# Mutating a minibinder against 8-oxo-dGTP diphosphatase

The target, a bacterial 8-oxo-dGTP diphosphatase: MVSDQSPVNVVAGVLWRAGRLLVTRRADDDPLGPVWEFPGGKVEPGETPARALARELREELGVDVEVGEELERIRHDYDHVSITLIVLRCPRFAGEPEGREGQALAWLRPDELADYRFPAADAQLLARLPALAVRWAAEGGV

The starting 64-residue binder: SSKSFEDIALDLFERKDMDALKEYVKEVMKKSGLSGILKSFKSDKEFDDFIYLLMYLVIKKRKR

In silico complex, binder last:
Amino acid sequence: MVSDQSPVNVVAGVLWRAGRLLVTRRADDDPLGPVWEFPGGKVEPGETPARALARELREELGVDVEVGEELERIRHDYDHVSITLIVLRCPRFAGEPEGREGQALAWLRPDELADYRFPAADAQLLARLPALAVRWAAEGGV
Amino acid sequence: SSKSFEDIALDLFERKDMDALKEYVKEVMKKSGLSGILKSFKSDKEFDDFIYLLMYLVIKKRKR
Repeated sequence: MVSDQSPVNVVAGVLWRAGRLLVTRRADDDPLGPVWEFPGGKVEPGETPARALARELREELGVDVEVGEELERIRHDYDHVSITLIVLRCPRFAGEPEGREGQALAWLRPDELADYRFPAADAQLLARLPALAVRWAAEGGV
Repeated sequence: SSKSFEDIALDLFERKDMDALKEYVKEVMKKSGLSGILKSFKSDKEFDDFIYLLMYLVIKKRKR
């Protein structure tokens, strides 16, 4: 059975520095309070996920990232669209991140993530991040 | 050649020396500023589950 959905690929980057993960928040318009997210955006036609992430992070944060391993690839099917979330590690980056589109930034320890509200789509990544953090910290003292 | 965290952890895991593996991981977490994660476990079972998840991710990375 073939679905007649228009697939959309969305990338998100996990930036790790000194034991902390970079998350962003748009200006709050959610009635339940601010929702935080990992920075990223849509993959454009003809782009690889890695190129899309690098482009989005330069636009949003003003940083040049090295894109590393794929951490997650999760497909979500909705009534009129299929969204694939592709999460990529950014082990190194140049520049100091800033919210160039007005977003707030935070550098969170993995144990702090549960104190912040994220989209439901991030639940699997959030569950894995503490173990990933141990692996990453051990790779070179980050 | 020096051994990485992954080499040491895999060696302990493959030898089924789980007490040594858990102690090694705790030491790495403390040395790396990740004590907050370690303190967040509510039971020995939660830590055991974390160790197996960590080893799954280590093994998955090495088998690409």

The site centers on a target helix, where Pro130, Ala131, Val134 and Ala138 form a nonpolar strip bordered by Arg128 and Arg135. The target's Pro110 and Asp111 lie nearby. The binder faces this surface with side chains from four helices.

Every structure and outcome here is computed, and none comes from an experiment. Each mutant is made from, and compared with, the best binder so far, called the incumbent.

## I37L

Ile37, in the binder's third helix, touches target Pro110 and Pro130. What happens when its isomer leucine takes over?

Predicted affinity rises, and I37L is kept. Leu37 retains Pro130 and trades Pro110 for target Asp111. Among other shifts, binder Glu6 gains a salt bridge to target Arg135, suggesting that the new shape lets the binder settle differently.

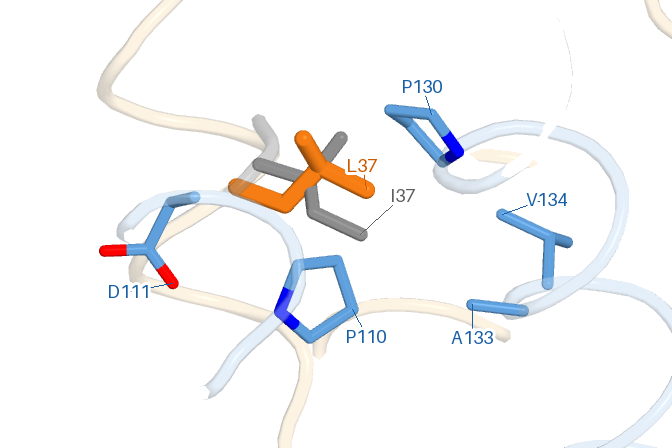
I37L near target Pro110, Asp111 and Pro130, with the old side chain gray, the new one orange and target residues blue. Each close-up shows one of several predicted models, with close polar atoms joined by dashes; the text goes by what most predictions agree on, which may be fewer bonds.

## F5D, E6R and K60I

In the binder's first helix, Phe5 rests against target Val134 and Ala138, while Glu6 pairs with Arg135. Binder Lys60, in helix four, sits near target Arg128. What comes of changing the charge at all three?

Predicted binding is far weaker, and no reliable placement emerges. Putting aspartate on a nonpolar patch and arginine opposite arginine are both plausible causes, though the mutations cannot be separated.

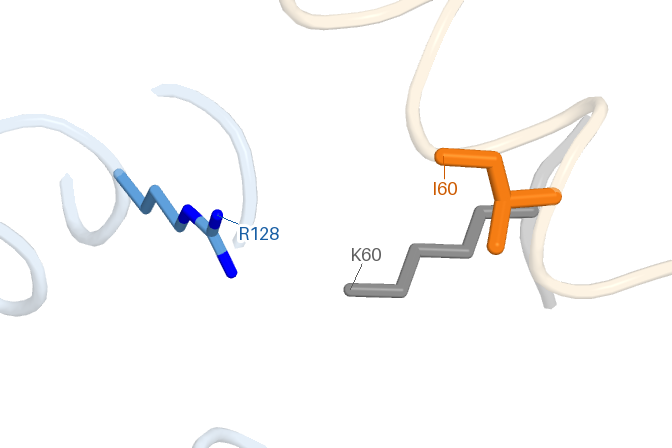
K60I beside target Arg128, with the mutant laid onto the incumbent's pose.

## E6D and S32N

Binder Glu6 bridges to target Arg135, and Ser32, in helix two, touches target Ala137. Do two conservative swaps matter?

The mutant comes out ahead in the prediction and becomes the incumbent. Asp6 keeps the salt bridge, Asn32 keeps Ala137, and binder Lys61 gains a bridge to target Glu69. The added charge pair may help, but neither mutation can be credited alone.

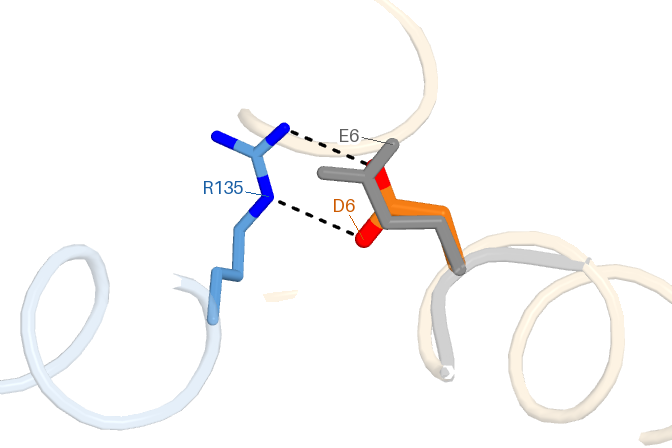
E6D beside target Arg135.

## L53Y

Leu53, in the binder's fourth helix, meets target Ala131. How does a larger, aromatic tyrosine fare there?

It makes a poorer predicted binder. Tyr53 keeps Ala131 and also reaches target Arg128, so the contacts do not explain the setback. Touching more of the target need not mean fitting it better.

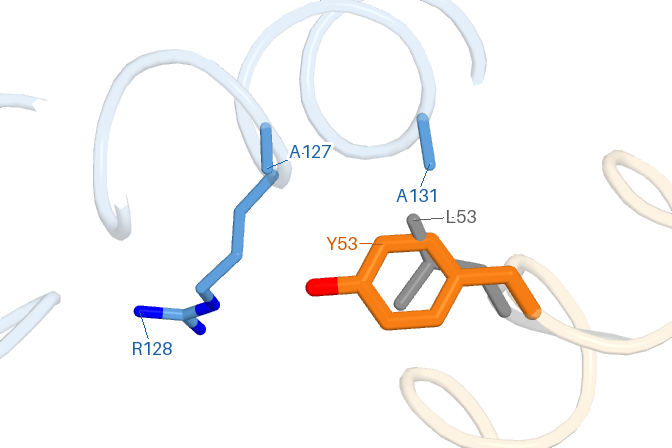
L53Y with target Ala127, Arg128 and Ala131.

## L54F

Next door, binder Leu54 lies against target Ala131 and Arg135. What does phenylalanine do here?

Predicted affinity falls sharply. Phe54 holds on to Arg135 but loses Ala131, probably because the rigid ring is too bulky to sit close to the target helix.

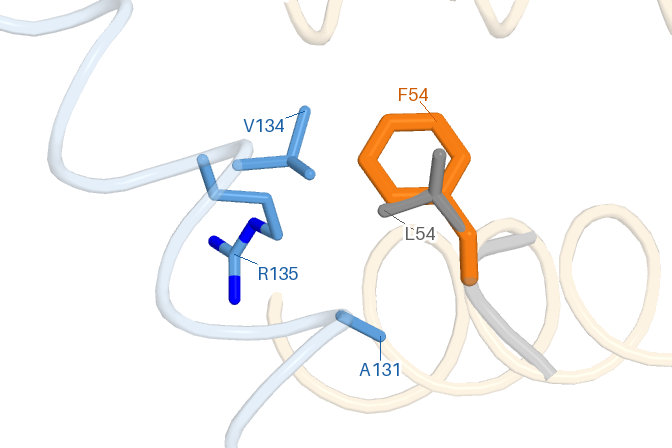
L54F with target Ala131, Val134 and Arg135.

## L57E

Further along helix four, binder Leu57 contacts target Arg128 and Leu132. What if it becomes a negatively charged glutamate?

Predicted binding is stronger, and L57E joins the incumbent. Glu57 forms a salt bridge with Arg128 while still touching Leu132, and binder Leu54 regains a contact with target Val134. Glutamate seems to suit this mixed edge, offering a carbon stem to the leucine and a charged tip to the arginine.

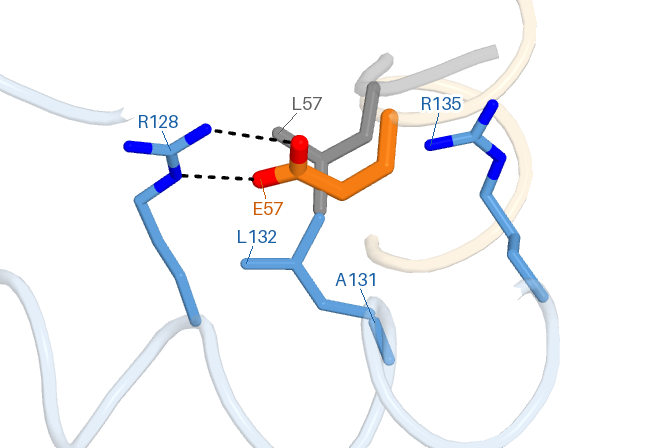
L57E with target Arg128, Ala131, Leu132 and Arg135.

## F50H

Binder Phe50, also in helix four, covers target Pro130, Ala131 and Val134. How does histidine's ring compare?

The mutant is inferior by the score. His50 keeps Pro130 and Ala131 but loses Val134. A smaller, more polar ring likely covers this hydrophobic patch less well.

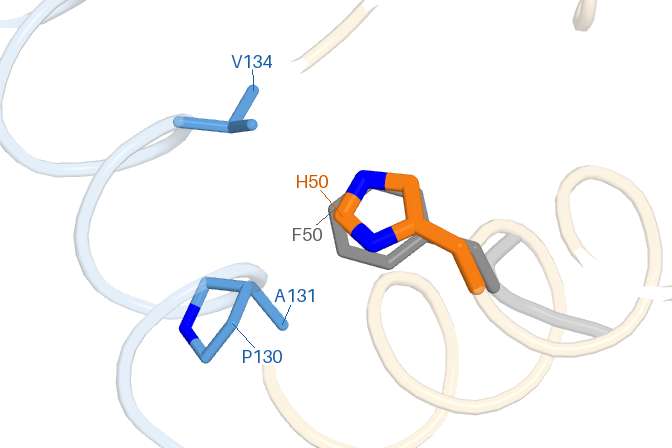
F50H facing target Pro130, Ala131 and Val134.

## F5L and L54V

Binder Phe5 now touches target Val134, Arg135 and Ala138, while Leu54 meets target Ala131, Val134 and Arg135. What follows when both shrink but stay nonpolar?

The pair comes out behind in the prediction. Leu5 retains only Ala138, and Val54 no longer reaches Arg135. Thinner packing may be responsible, though this mutant cannot show which position matters more.

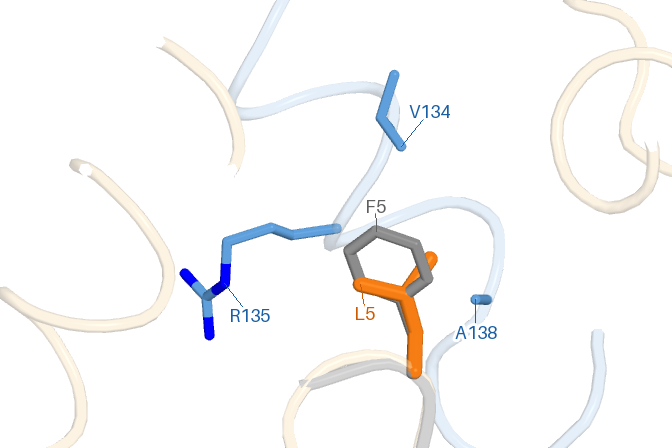
F5L facing target Val134, Arg135 and Ala138.

## F5W and L34F

Binder Phe5 has those same three partners, and Leu34, in helix three, contacts target Pro110, Val134 and Ala137. What if both grow?

The result is a much poorer predicted binder. Phe34 leaves Pro110 and picks up target Trp16 and Ala133, while Trp5 loses Val134. Target Arg135 also loses its bridge to binder Asp6 and its contacts with Leu54 and Val58, so the extra bulk appears to disturb the surrounding fit.

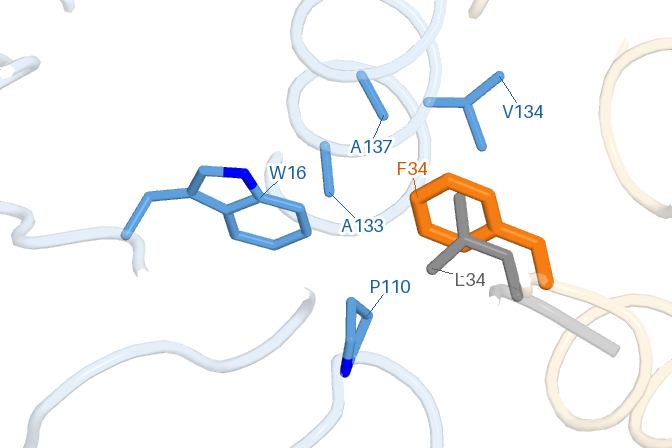
L34F among target Trp16, Pro110, Ala133, Val134 and Ala137.

## S2N

Binder Ser2 sits in a loop with no lasting target contact. Does asparagine make a difference?

Predicted binding is about the same, and the incumbent stays. Asn2 finds no steady partner either, and a new backbone hydrogen bond between binder Leu37 and target Asp111 brings no evident benefit.

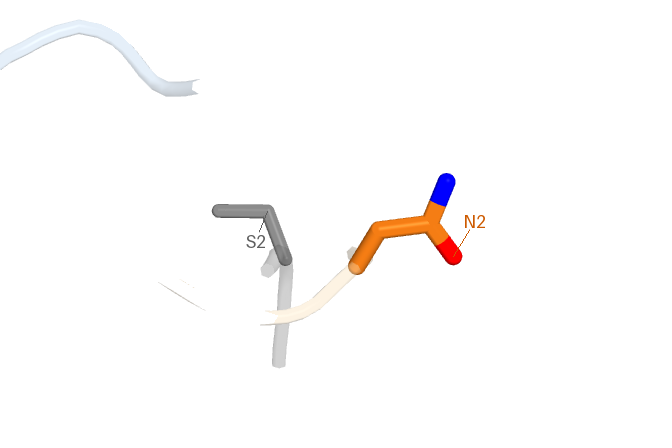
S2N, with no target residue close enough to draw.

## E27K

Glu27, in the binder's second helix, also lacks a steady target partner. What does reversing its charge do?

The prediction hardly moves, so Glu27 remains. Lys27 likewise stays out of the interface, which is probably why its charge matters little.

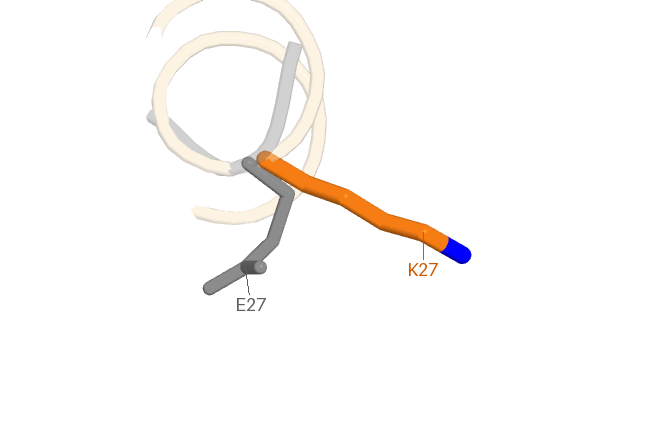
E27K, with no target residue near enough to show.

## F50T

Binder Phe50 still spans target Pro130, Ala131 and Val134. How does a small, branched threonine perform in its place?

Predicted affinity falls. Thr50 only grazes Pro130 and Ala131 and misses Val134. Together with F50H, this suggests that the position needs a large nonpolar side chain to cover all three.

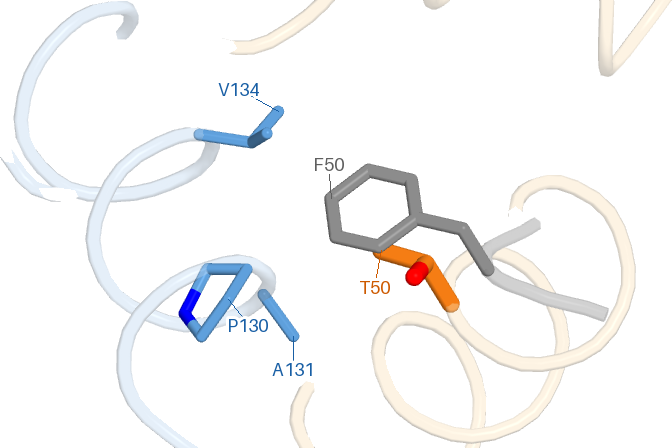
F50T facing target Pro130, Ala131 and Val134.

## G36S, L54V and Y56K

Binder Gly36, in helix three, just brushes target Asp111. In helix four, Leu54 touches target Ala131, Val134 and Arg135, while Tyr56 has no stable contact. How do the three mutations fare together?

This mutant is superior by the score, and all three carry forward. Ser36 hydrogen-bonds to target Arg109 and Asp111, Val54 keeps Ala131 and Val134, and Lys56 has no steady partner. Serine's hydroxyl is an appealing explanation on this polar patch, but its effect is not isolated. L54V has now appeared in both a loss and a gain, so its own contribution is unclear.

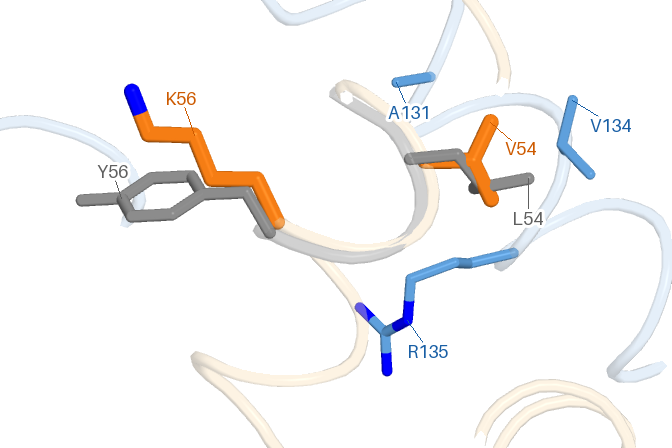
L54V and Y56K, with target Ala131, Val134 and Arg135.

## L34S and E57K

Binder Leu34 leans on target Val134 and Ala137, and Glu57 pairs with target Arg128. What happens when one turns polar and the other positive?

The mutant comes out far behind in the prediction, with no trustworthy bound arrangement. Serine presumably gives up hydrophobic contact, while lysine turns attraction into repulsion. Either or both could be responsible.

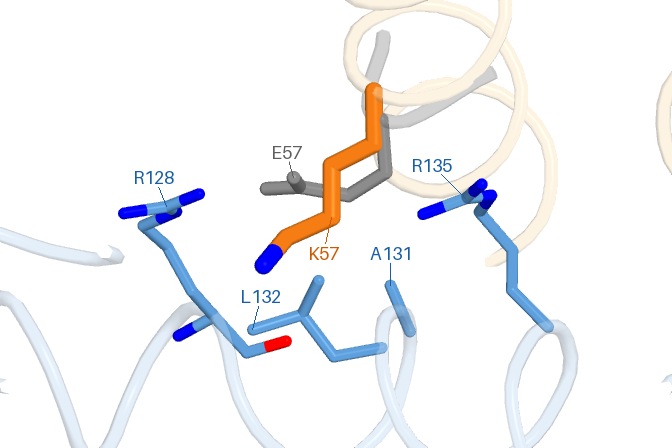
E57K near target Arg128 and Leu132, with the mutant overlaid on the incumbent's pose.

## F5L, V28A and K30R

Binder Phe5 contacts target Val134, Arg135 and Ala138. In helix two, Val28 also touches Ala138, while Lys30 has no regular partner. What comes of trimming the first two and making the third arginine?

Predicted binding is much weaker, and the binder's position becomes uncertain. Lost packing around Ala138 is a reasonable guess. Both mutants containing F5L have fallen behind, though neither tests it alone.

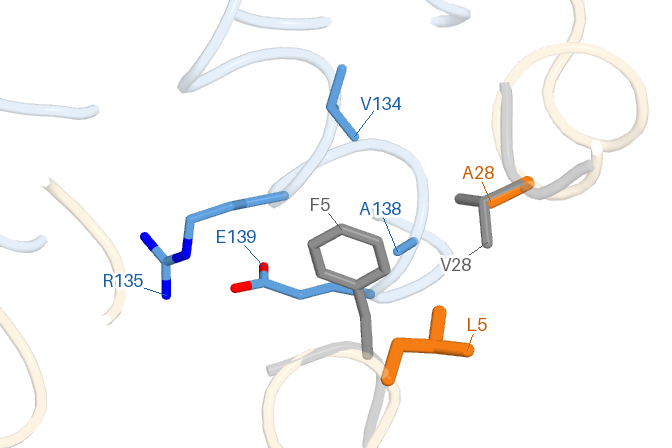
F5L and V28A near target Val134, Arg135 and Ala138, with the mutant placed in the incumbent's pose.

## V58G

Val58, in the binder's fourth helix, sits against target Arg135. What is the effect of removing its side chain?

The mutant is a poorer predicted binder. Gly58 scarcely reaches Arg135, and binder Lys61 loses that contact while gaining a bridge to target Glu139. Reduced packing likely outweighs the new bridge, and glycine may also loosen the helix.

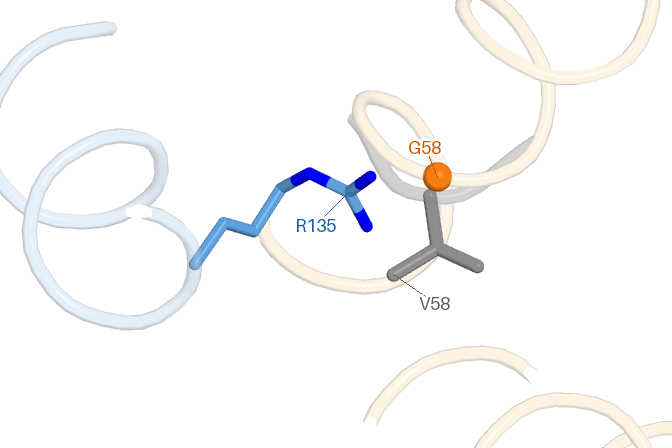
V58G beside target Arg135.

## L37N

Binder Leu37 touches target Pro110, Asp111 and Pro130. How does asparagine, similar in size but polar, compare?

Predicted affinity drops steeply. Asn37 keeps only Asp111, and binder Val54 loses target Val134. The two proline rings apparently favor a hydrocarbon neighbor, which both isoleucine and leucine provide.

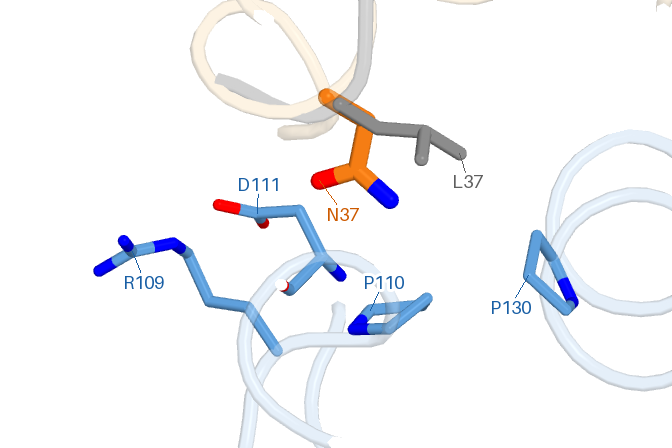
L37N among target Arg109, Pro110, Asp111 and Pro130.

## K61Y

Binder Lys61, late in helix four, bridges to target Glu69 and lies along target Arg135. What does tyrosine change?

The two designs are about level by the score, so the incumbent stands. Tyr61 keeps the Arg135 contact without the salt bridge, suggesting that the bridge is dispensable or that the ring compensates.

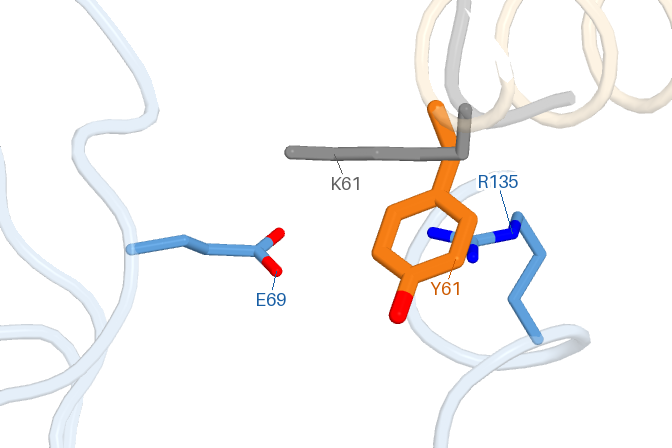
K61Y with target Glu69 and Arg135.

## What this target wants

The best design carries E6D, S32N, G36S, I37L, L54V, Y56K and L57E. It is a far better predicted binder than the start, with a confidently modelled interface.

Its sequence: SSKSFDDIALDLFERKDMDALKEYVKEVMKKNGLSSLLKSFKSDKEFDDFIYLVMKEVIKKRKR

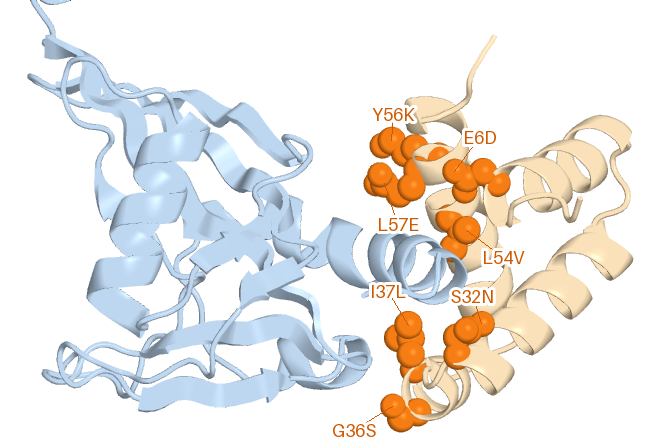
The final complex, with the target pale blue, the binder pale orange and side chains that differ from the start as orange spheres.

The predictions favor a closely fitted hydrophobic core. The clearest cases are binder Leu37 against target Pro110 and Pro130, Phe50 across target Pro130, Ala131 and Val134, and Val58 against target Arg135. Binder Phe5 and Leu34 also look important, though they change only alongside other residues. Position 54 accommodates leucine or valine.

Around that core, the predictions favor complementary polar groups, especially binder Glu57 opposite target Arg128. Combined mutants also support Asp6 opposite target Arg135 and Ser36 beside target Arg109 and Asp111.

They disfavor small or polar replacements in the core, the aromatic rings tried at binder positions 53 and 54, glycine at 58, and probably positive charge at 6 and 57, where the target's arginines are better met by acidic side chains.